The antibody covers a largely helical surface of a phage envelope protein from Bacteroidota, where aromatic side chains lie beside charged and polar ones, and it reaches onto neighbouring strands and loops. All structures and effects described here come from a computational model, and real binding may differ.

Target sequence: MFTLDQINATHAKVKSGADFPQYVQDMKQLGVVAYEMYVTDGHARYVGVGQELRSEPVRPPQFIAVHGDKQALEHALSMHQRGQTDYPTFCRQAAEAGVEKWTTRTVELTCTYYDLQGQVLLVEAIPLPAGQ

Starting antibody Fv: VH: QVQLVQSGAEVKKPGSSVKVSCKASGGTSSRYYDHWVRQAPGQGLEWMGGIDLSVGLTDYNQRFKGRVTITADESTSTAYMELSSLRSEDTAVYYCARSYKFHMFIAPMEYWGQGTLVTVSS VL: DIVMTQTPLSLSVTPGQPASISCRSSQSYVNDMGISQIHWYLQKPGQSPQLLIYFASIRASGVPDRFSGSGSGTDFTLKISRVEAEDVGVYYCMQMMKVPDTFGQGTKLEIK

Co-folded model of the target and the binder:
Amino acid sequence: MFTLDQINATHAKVKSGADFPQYVQDMKQLGVVAYEMYVTDGHARYVGVGQELRSEPVRPPQFIAVHGDKQALEHALSMHQRGQTDYPTFCRQAAEAGVEKWTTRTVELTCTYYDLQGQVLLVEAIPLPAGQ
Amino acid sequence: QVQLVQSGAEVKKPGSSVKVSCKASGGTSSRYYDHWVRQAPGQGLEWMGGIDLSVGLTDYNQRFKGRVTITADESTSTAYMELSSLRSEDTAVYYCARSYKFHMFIAPMEYWGQGTLVTVSS
Amino acid sequence: DIVMTQTPLSLSVTPGQPASISCRSSQSYVNDMGISQIHWYLQKPGQSPQLLIYFASIRASGVPDRFSGSGSGTDFTLKISRVEAEDVGVYYCMQMMKVPDTFGQGTKLEIK
């Protein structure tokens, strides 16, 4: 059984982008099978075997476009990855691209972007931590 | 394991153009960003620009004022950098380098080509 | 553009002694997770640059543990606990936080 305090403590250890693959492994070690970030209000959902936790919203709800647009999402990611947008701007662009959430799966090592109908817009592989 | 192999050295006259190729092999199925970096003799590294291979978007260092054009050919796994209106100060070794993209991050330039010497002389 | 400033520009070190290289960015850029995209490269004589440290503090695969990186905000440091002859070359810090990517001027390490 994992708690939000344990999850928050694990997140607080992330100091650099290289820590994200290790963060995924640390979450797996806590028993988290998947976790999801919801674009609407920024809350997260953490899923384990026989367990589910939700974080608080971090912003007022925003509209999600009813049709997913993979190319718009890929464009928003490209701009954000190169430092051309901040995180709130990326989230707004993701919402306009019809992204409801993205789900990180700790065993499969994937990040999957979904639209409001549950359709996959994009799947990304998560690399293993450095030195693995 | 990604390997980047660049085209051979070139000697060019001022005012002409050069196009350097960078062929990738042994890569993963992951999405990539290809960079171009140059190094004049005895000088440091200078980033010229790059291309996001997932979407075909380019980024350029404005110091080159539109003289750089970066393209990629997916079918041959080859990226290209073309530098136009060459000057003697463009004499340098030109490197391609490759970053892996994951989640909302871009990885460092982990893979580098061997470099291509371009000499610009009258 | 983010300017990366390295000090010193040249080091001459007796084998077995420590070395330290400083890198300062002209602005602090913190993304959605507080992550600094600051990287260190070593260019040995006659070779292409090779990744040494990434995200300020993580050693690349195959890099000896005598190399370490630290720092946050605008101040970053590369340390070599015991310099060896194979460490000769030019060390560059580099940022990928905001286009255009920029390198420090380089620090030439020589054996005394």

Antibody residues are marked HC (heavy chain) or LC (light chain) and numbered sequentially along each chain. Unmarked residues belong to the target. Each candidate is built on and compared with the current lead, initially the starting design.

## Candidate 1

HC M104L is predicted to strengthen binding and is carried forward. This CDR-H3 methionine rests against His80, Tyr87, Phe90 and Trp102. Leucine keeps the first three, while HC Arg31 loses its salt bridge to Glu124. Contacts alone do not explain the gain, but a shorter, less flexible side chain may suit this aromatic pocket.

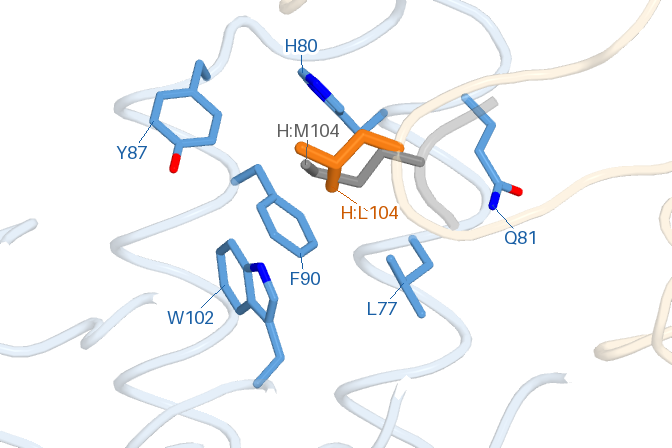
HC M104L, old side chain gray and new orange, with target Leu77, His80, Gln81, Tyr87, Phe90 and Trp102 in blue. Dashes in these pictures mark polar contacts in a single prediction; the text follows the consensus of the predictions, so the two can differ.

## Candidate 2

With HC V55I, HC I106L and LC M96E, predicted affinity falls. In CDR-H2, HC Ile55 still meets Glu74, but HC Leu57 leaves His75. In CDR-H3, HC Leu106 keeps Arg82 and loses Gln81. LC position 96 only grazes Arg82 either way. No single mutation can be blamed.

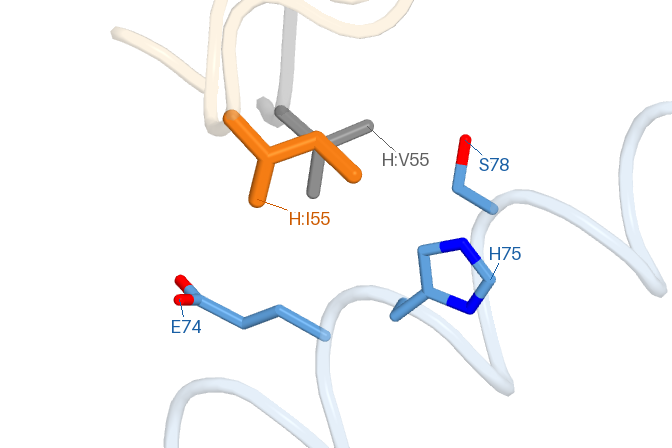
HC V55I beside Glu74, His75 and Ser78.

## Candidate 3

The combination of HC D52G, F102Y and I106L scores far below the current lead. Glycine removes a CDR-H2 hydrogen bond to Ser78. In CDR-H3, HC Tyr102 keeps Pro127 but trades Phe20 for Pro21 and a hydrogen bond to the Gly17 backbone. HC Leu106 preserves both its contacts, making the other two mutations likelier causes.

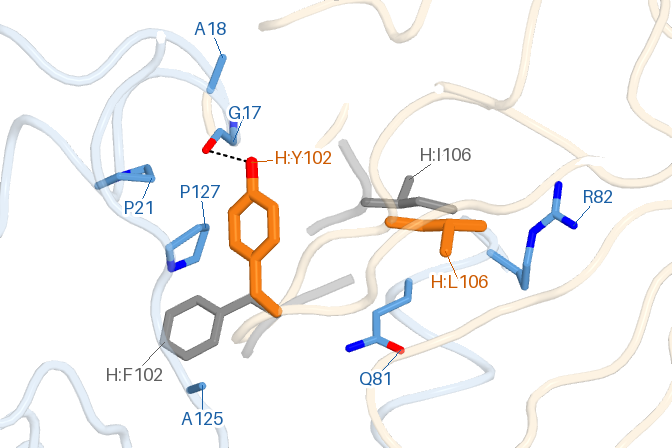
HC F102Y and I106L with Gly17, Pro21, Gln81, Arg82 and Pro127.

## Candidate 4

LC M96I leaves predicted binding about the same and is not kept. Both side chains merely brush Arg82 from CDR-L3, suggesting a peripheral role. Contacts lost elsewhere, with Tyr113 and Ala18, have little apparent cost.

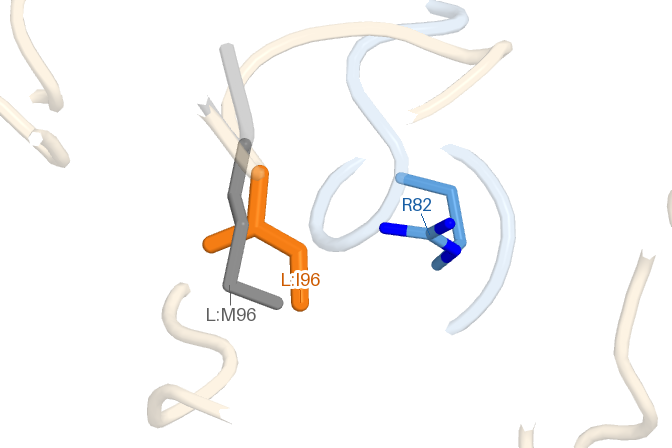
LC M96I near Arg82.

## Candidate 5

HC I106T comes out behind in the prediction. Isoleucine lies against Gln81 and Arg82, whereas threonine offers a hydrogen bond to the Gln81 backbone. That bond probably cannot repay the lost packing, since polar groups must shed water to pair up.

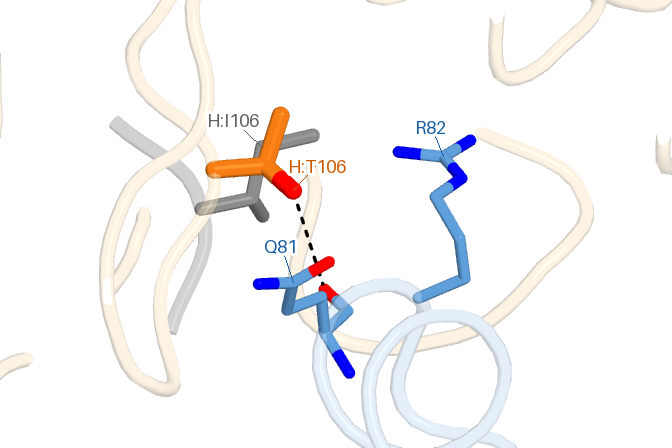
HC I106T with Gln81 and Arg82.

## Candidate 6

With HC A107Y, predicted affinity rises, and this becomes the current lead. The CDR-H3 alanine has no consistent partner, but tyrosine reaches Pro127. Aromatic rings often stack well on proline, a plausible source of the gain.

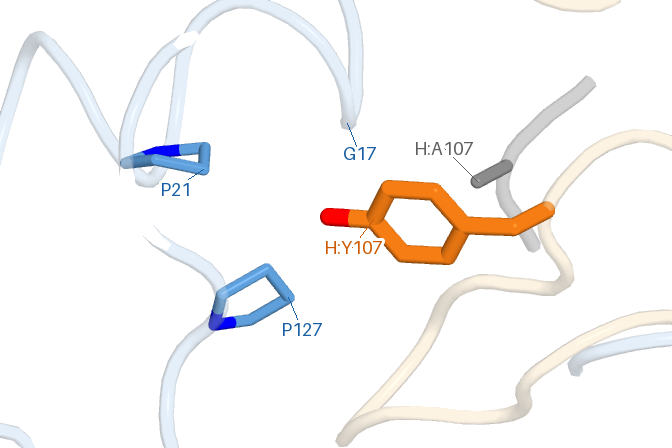
HC A107Y with Gly17, Pro21 and Pro127.

## Candidate 7

LC K98E scores about level with the current lead, which stays. A negative charge near Arg82 might seem attractive, but this CDR-L3 position hardly reaches it with either side chain, and no salt bridge forms.

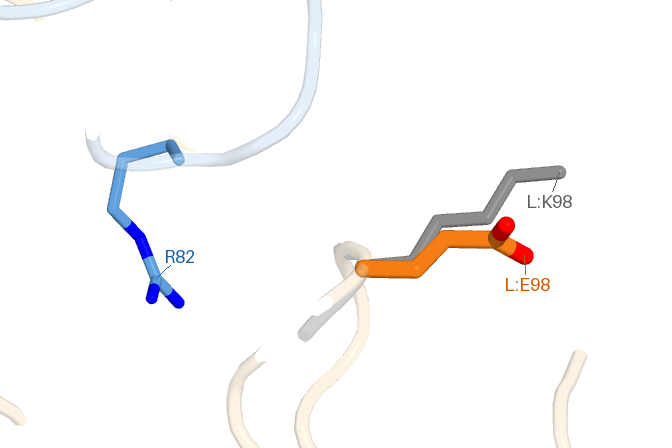
LC K98E near Arg82.

## Candidate 8

After HC D52N, F102L and Y107I, predicted binding is much weaker. Asparagine preserves the Ser78 hydrogen bond. HC Phe102 in the current lead spans Phe20, Cys111 and Glu124 through Pro127, whereas leucine reaches only Phe20, Pro21 and Ile126. HC Ile107 also gives up Pro127. Reduced CDR-H3 packing is the likely cause, though the effects cannot be separated.

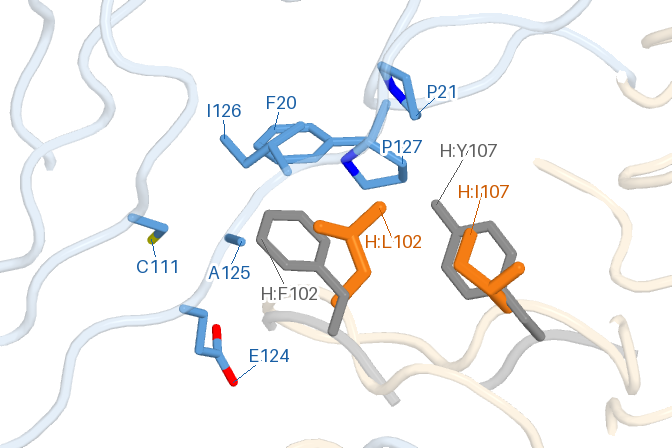
HC F102L and Y107I with Phe20, Pro21, Cys111 and Glu124 through Pro127.

## Candidate 9

LC D101N makes little difference to predicted affinity and is set aside. The neutral amide loses the CDR-L3 salt bridge to Arg82, and HC contacts with His75 and Gln84 also disappear. The contacts do not explain this tolerance, although salt bridges often contribute little in water.

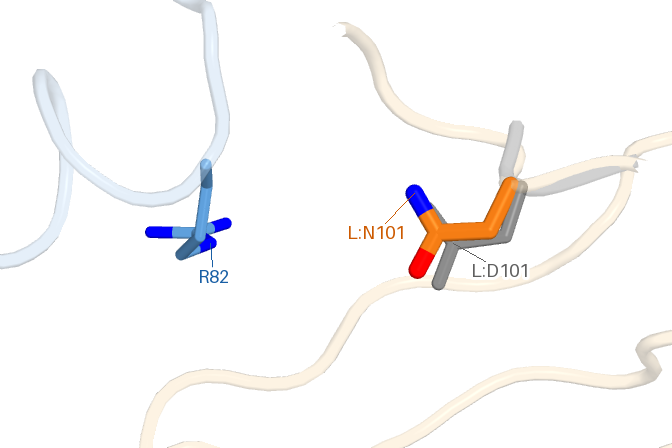
LC D101N beside Arg82.

## Candidate 10

HC F102T is predicted to weaken binding greatly. The antibody can no longer be placed reliably on the target, so its new contacts are unknown. Small, polar threonine presumably cannot replace a ring that spans the mostly nonpolar patch around Phe20, Cys111 and Ile126.

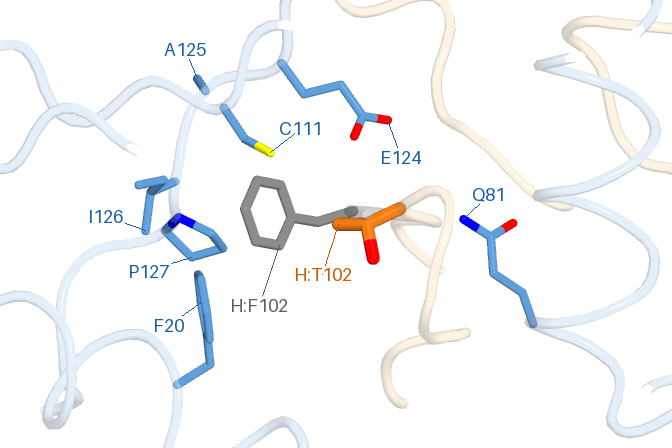
HC F102T, laid onto the earlier design's pose, with Phe20, Gln81, Cys111 and Glu124 through Pro127.

## Candidate 11

Together, HC F105H, HC I106L and LC D101E come out roughly even in the prediction and are not kept. In CDR-H3, histidine loses phenylalanine's contact with Phe20 and only skims Gln81. Leucine still covers Gln81 and Arg82, and glutamate retains the Arg82 salt bridge. HC Phe105 appears replaceable, unless the mutations offset one another.

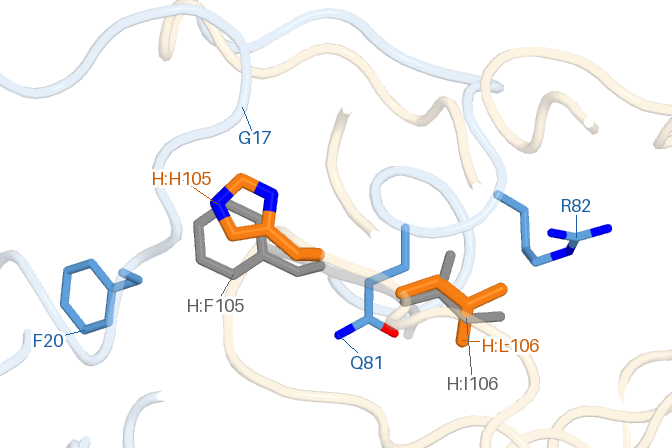
HC F105H and I106L with Gly17, Phe20, Gln81 and Arg82.

## Candidate 12

With HC L104T, predicted binding is essentially unchanged, so leucine stays. Threonine holds His80 and Phe90 but loses Tyr87, suggesting that this pocket need not be completely filled.

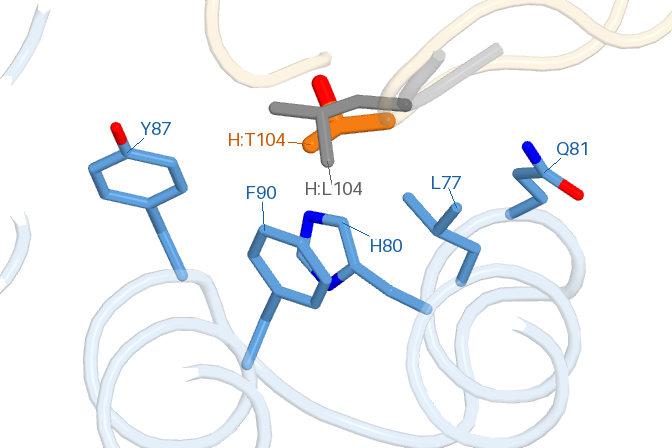
HC L104T among Leu77, His80, Gln81, Tyr87 and Phe90.

## Candidate 13

HC F105I, HC I106L and LC S36D jointly score above the current lead, and all are carried forward. HC position 105 shifts from Phe20 to Gly17, while HC Leu106 keeps Gln81 and Arg82. LC position 36, in CDR-L1, makes no lasting contact before or after.

Elsewhere, LC Asp32 gains contact with Asp86 and a hydrogen bond to the Tyr87 backbone, and HC Tyr33 gains one to Arg82, while some other contacts lapse. The benefit may reflect a resettling of the loops, but no mutation can take individual credit.

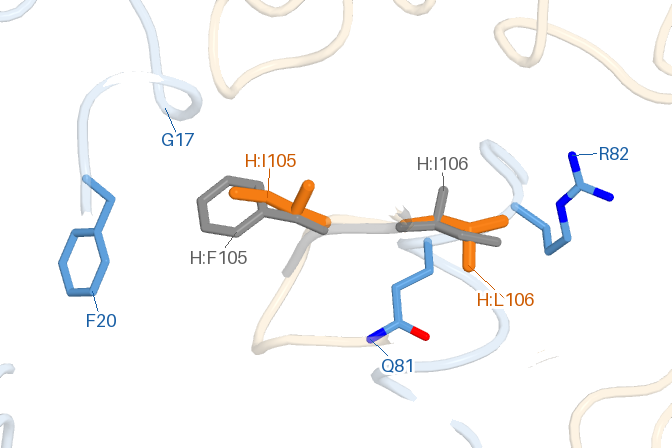
HC F105I and I106L with Gly17, Phe20, Gln81 and Arg82.

## Candidate 14

With HC F102K, H103F and L104F, predicted affinity falls sharply. Lysine retains only Phe20 and Pro127 and brings charge to a mostly nonpolar patch. HC Phe103 meets Phe20 and Cys111 but loses histidine's packing against Trp102 and Tyr113, along with hydrogen bonds to Tyr113 and Glu124. HC Phe104 adds Leu77 and Trp102, which either fails to compensate or crowds the loop.

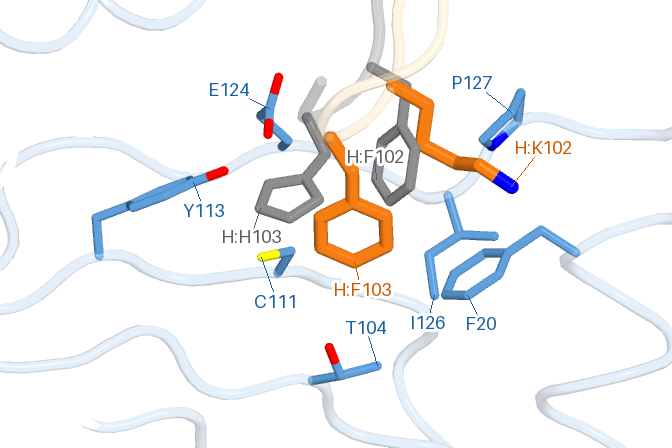
HC F102K and H103F with Phe20, Cys111, Tyr113, Glu124, Ile126 and Pro127.

## What the predictions favor

Candidate 13 is the best overall, scoring far above the start with a confidently modelled interface. It carries HC M104L, F105I, I106L and A107Y, plus LC S36D.

Final sequence: VH: QVQLVQSGAEVKKPGSSVKVSCKASGGTSSRYYDHWVRQAPGQGLEWMGGIDLSVGLTDYNQRFKGRVTITADESTSTAYMELSSLRSEDTAVYYCARSYKFHLILYPMEYWGQGTLVTVSS VL: DIVMTQTPLSLSVTPGQPASISCRSSQSYVNDMGIDQIHWYLQKPGQSPQLLIYFASIRASGVPDRFSGSGSGTDFTLKISRVEAEDVGVYYCMQMMKVPDTFGQGTKLEIK

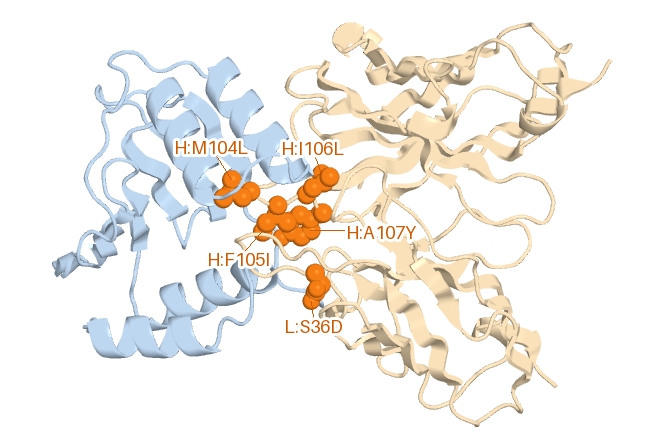
The final complex, target pale blue and antibody pale orange, with side chains that differ from the start as orange spheres.

The predictions favor an interface carried by CDR-H3: phenylalanine at HC 102 across the Phe20 patch, a compact side chain such as leucine at HC 104 beside His80 and Phe90, an aliphatic one at HC 106 against Gln81 and Arg82, and tyrosine at HC 107 on Pro127. The hydrogen bonds of HC His103 and HC Asp52 look worth preserving, though both residues change only in combinations. HC 105 and LC 96, 98 and 101 appear more tolerant.

The main thing to avoid is replacing HC Phe102, since every candidate that does so has much weaker predicted binding, including the one with threonine as its sole mutation. Trading packing for a polar contact at HC 106 is also disfavored.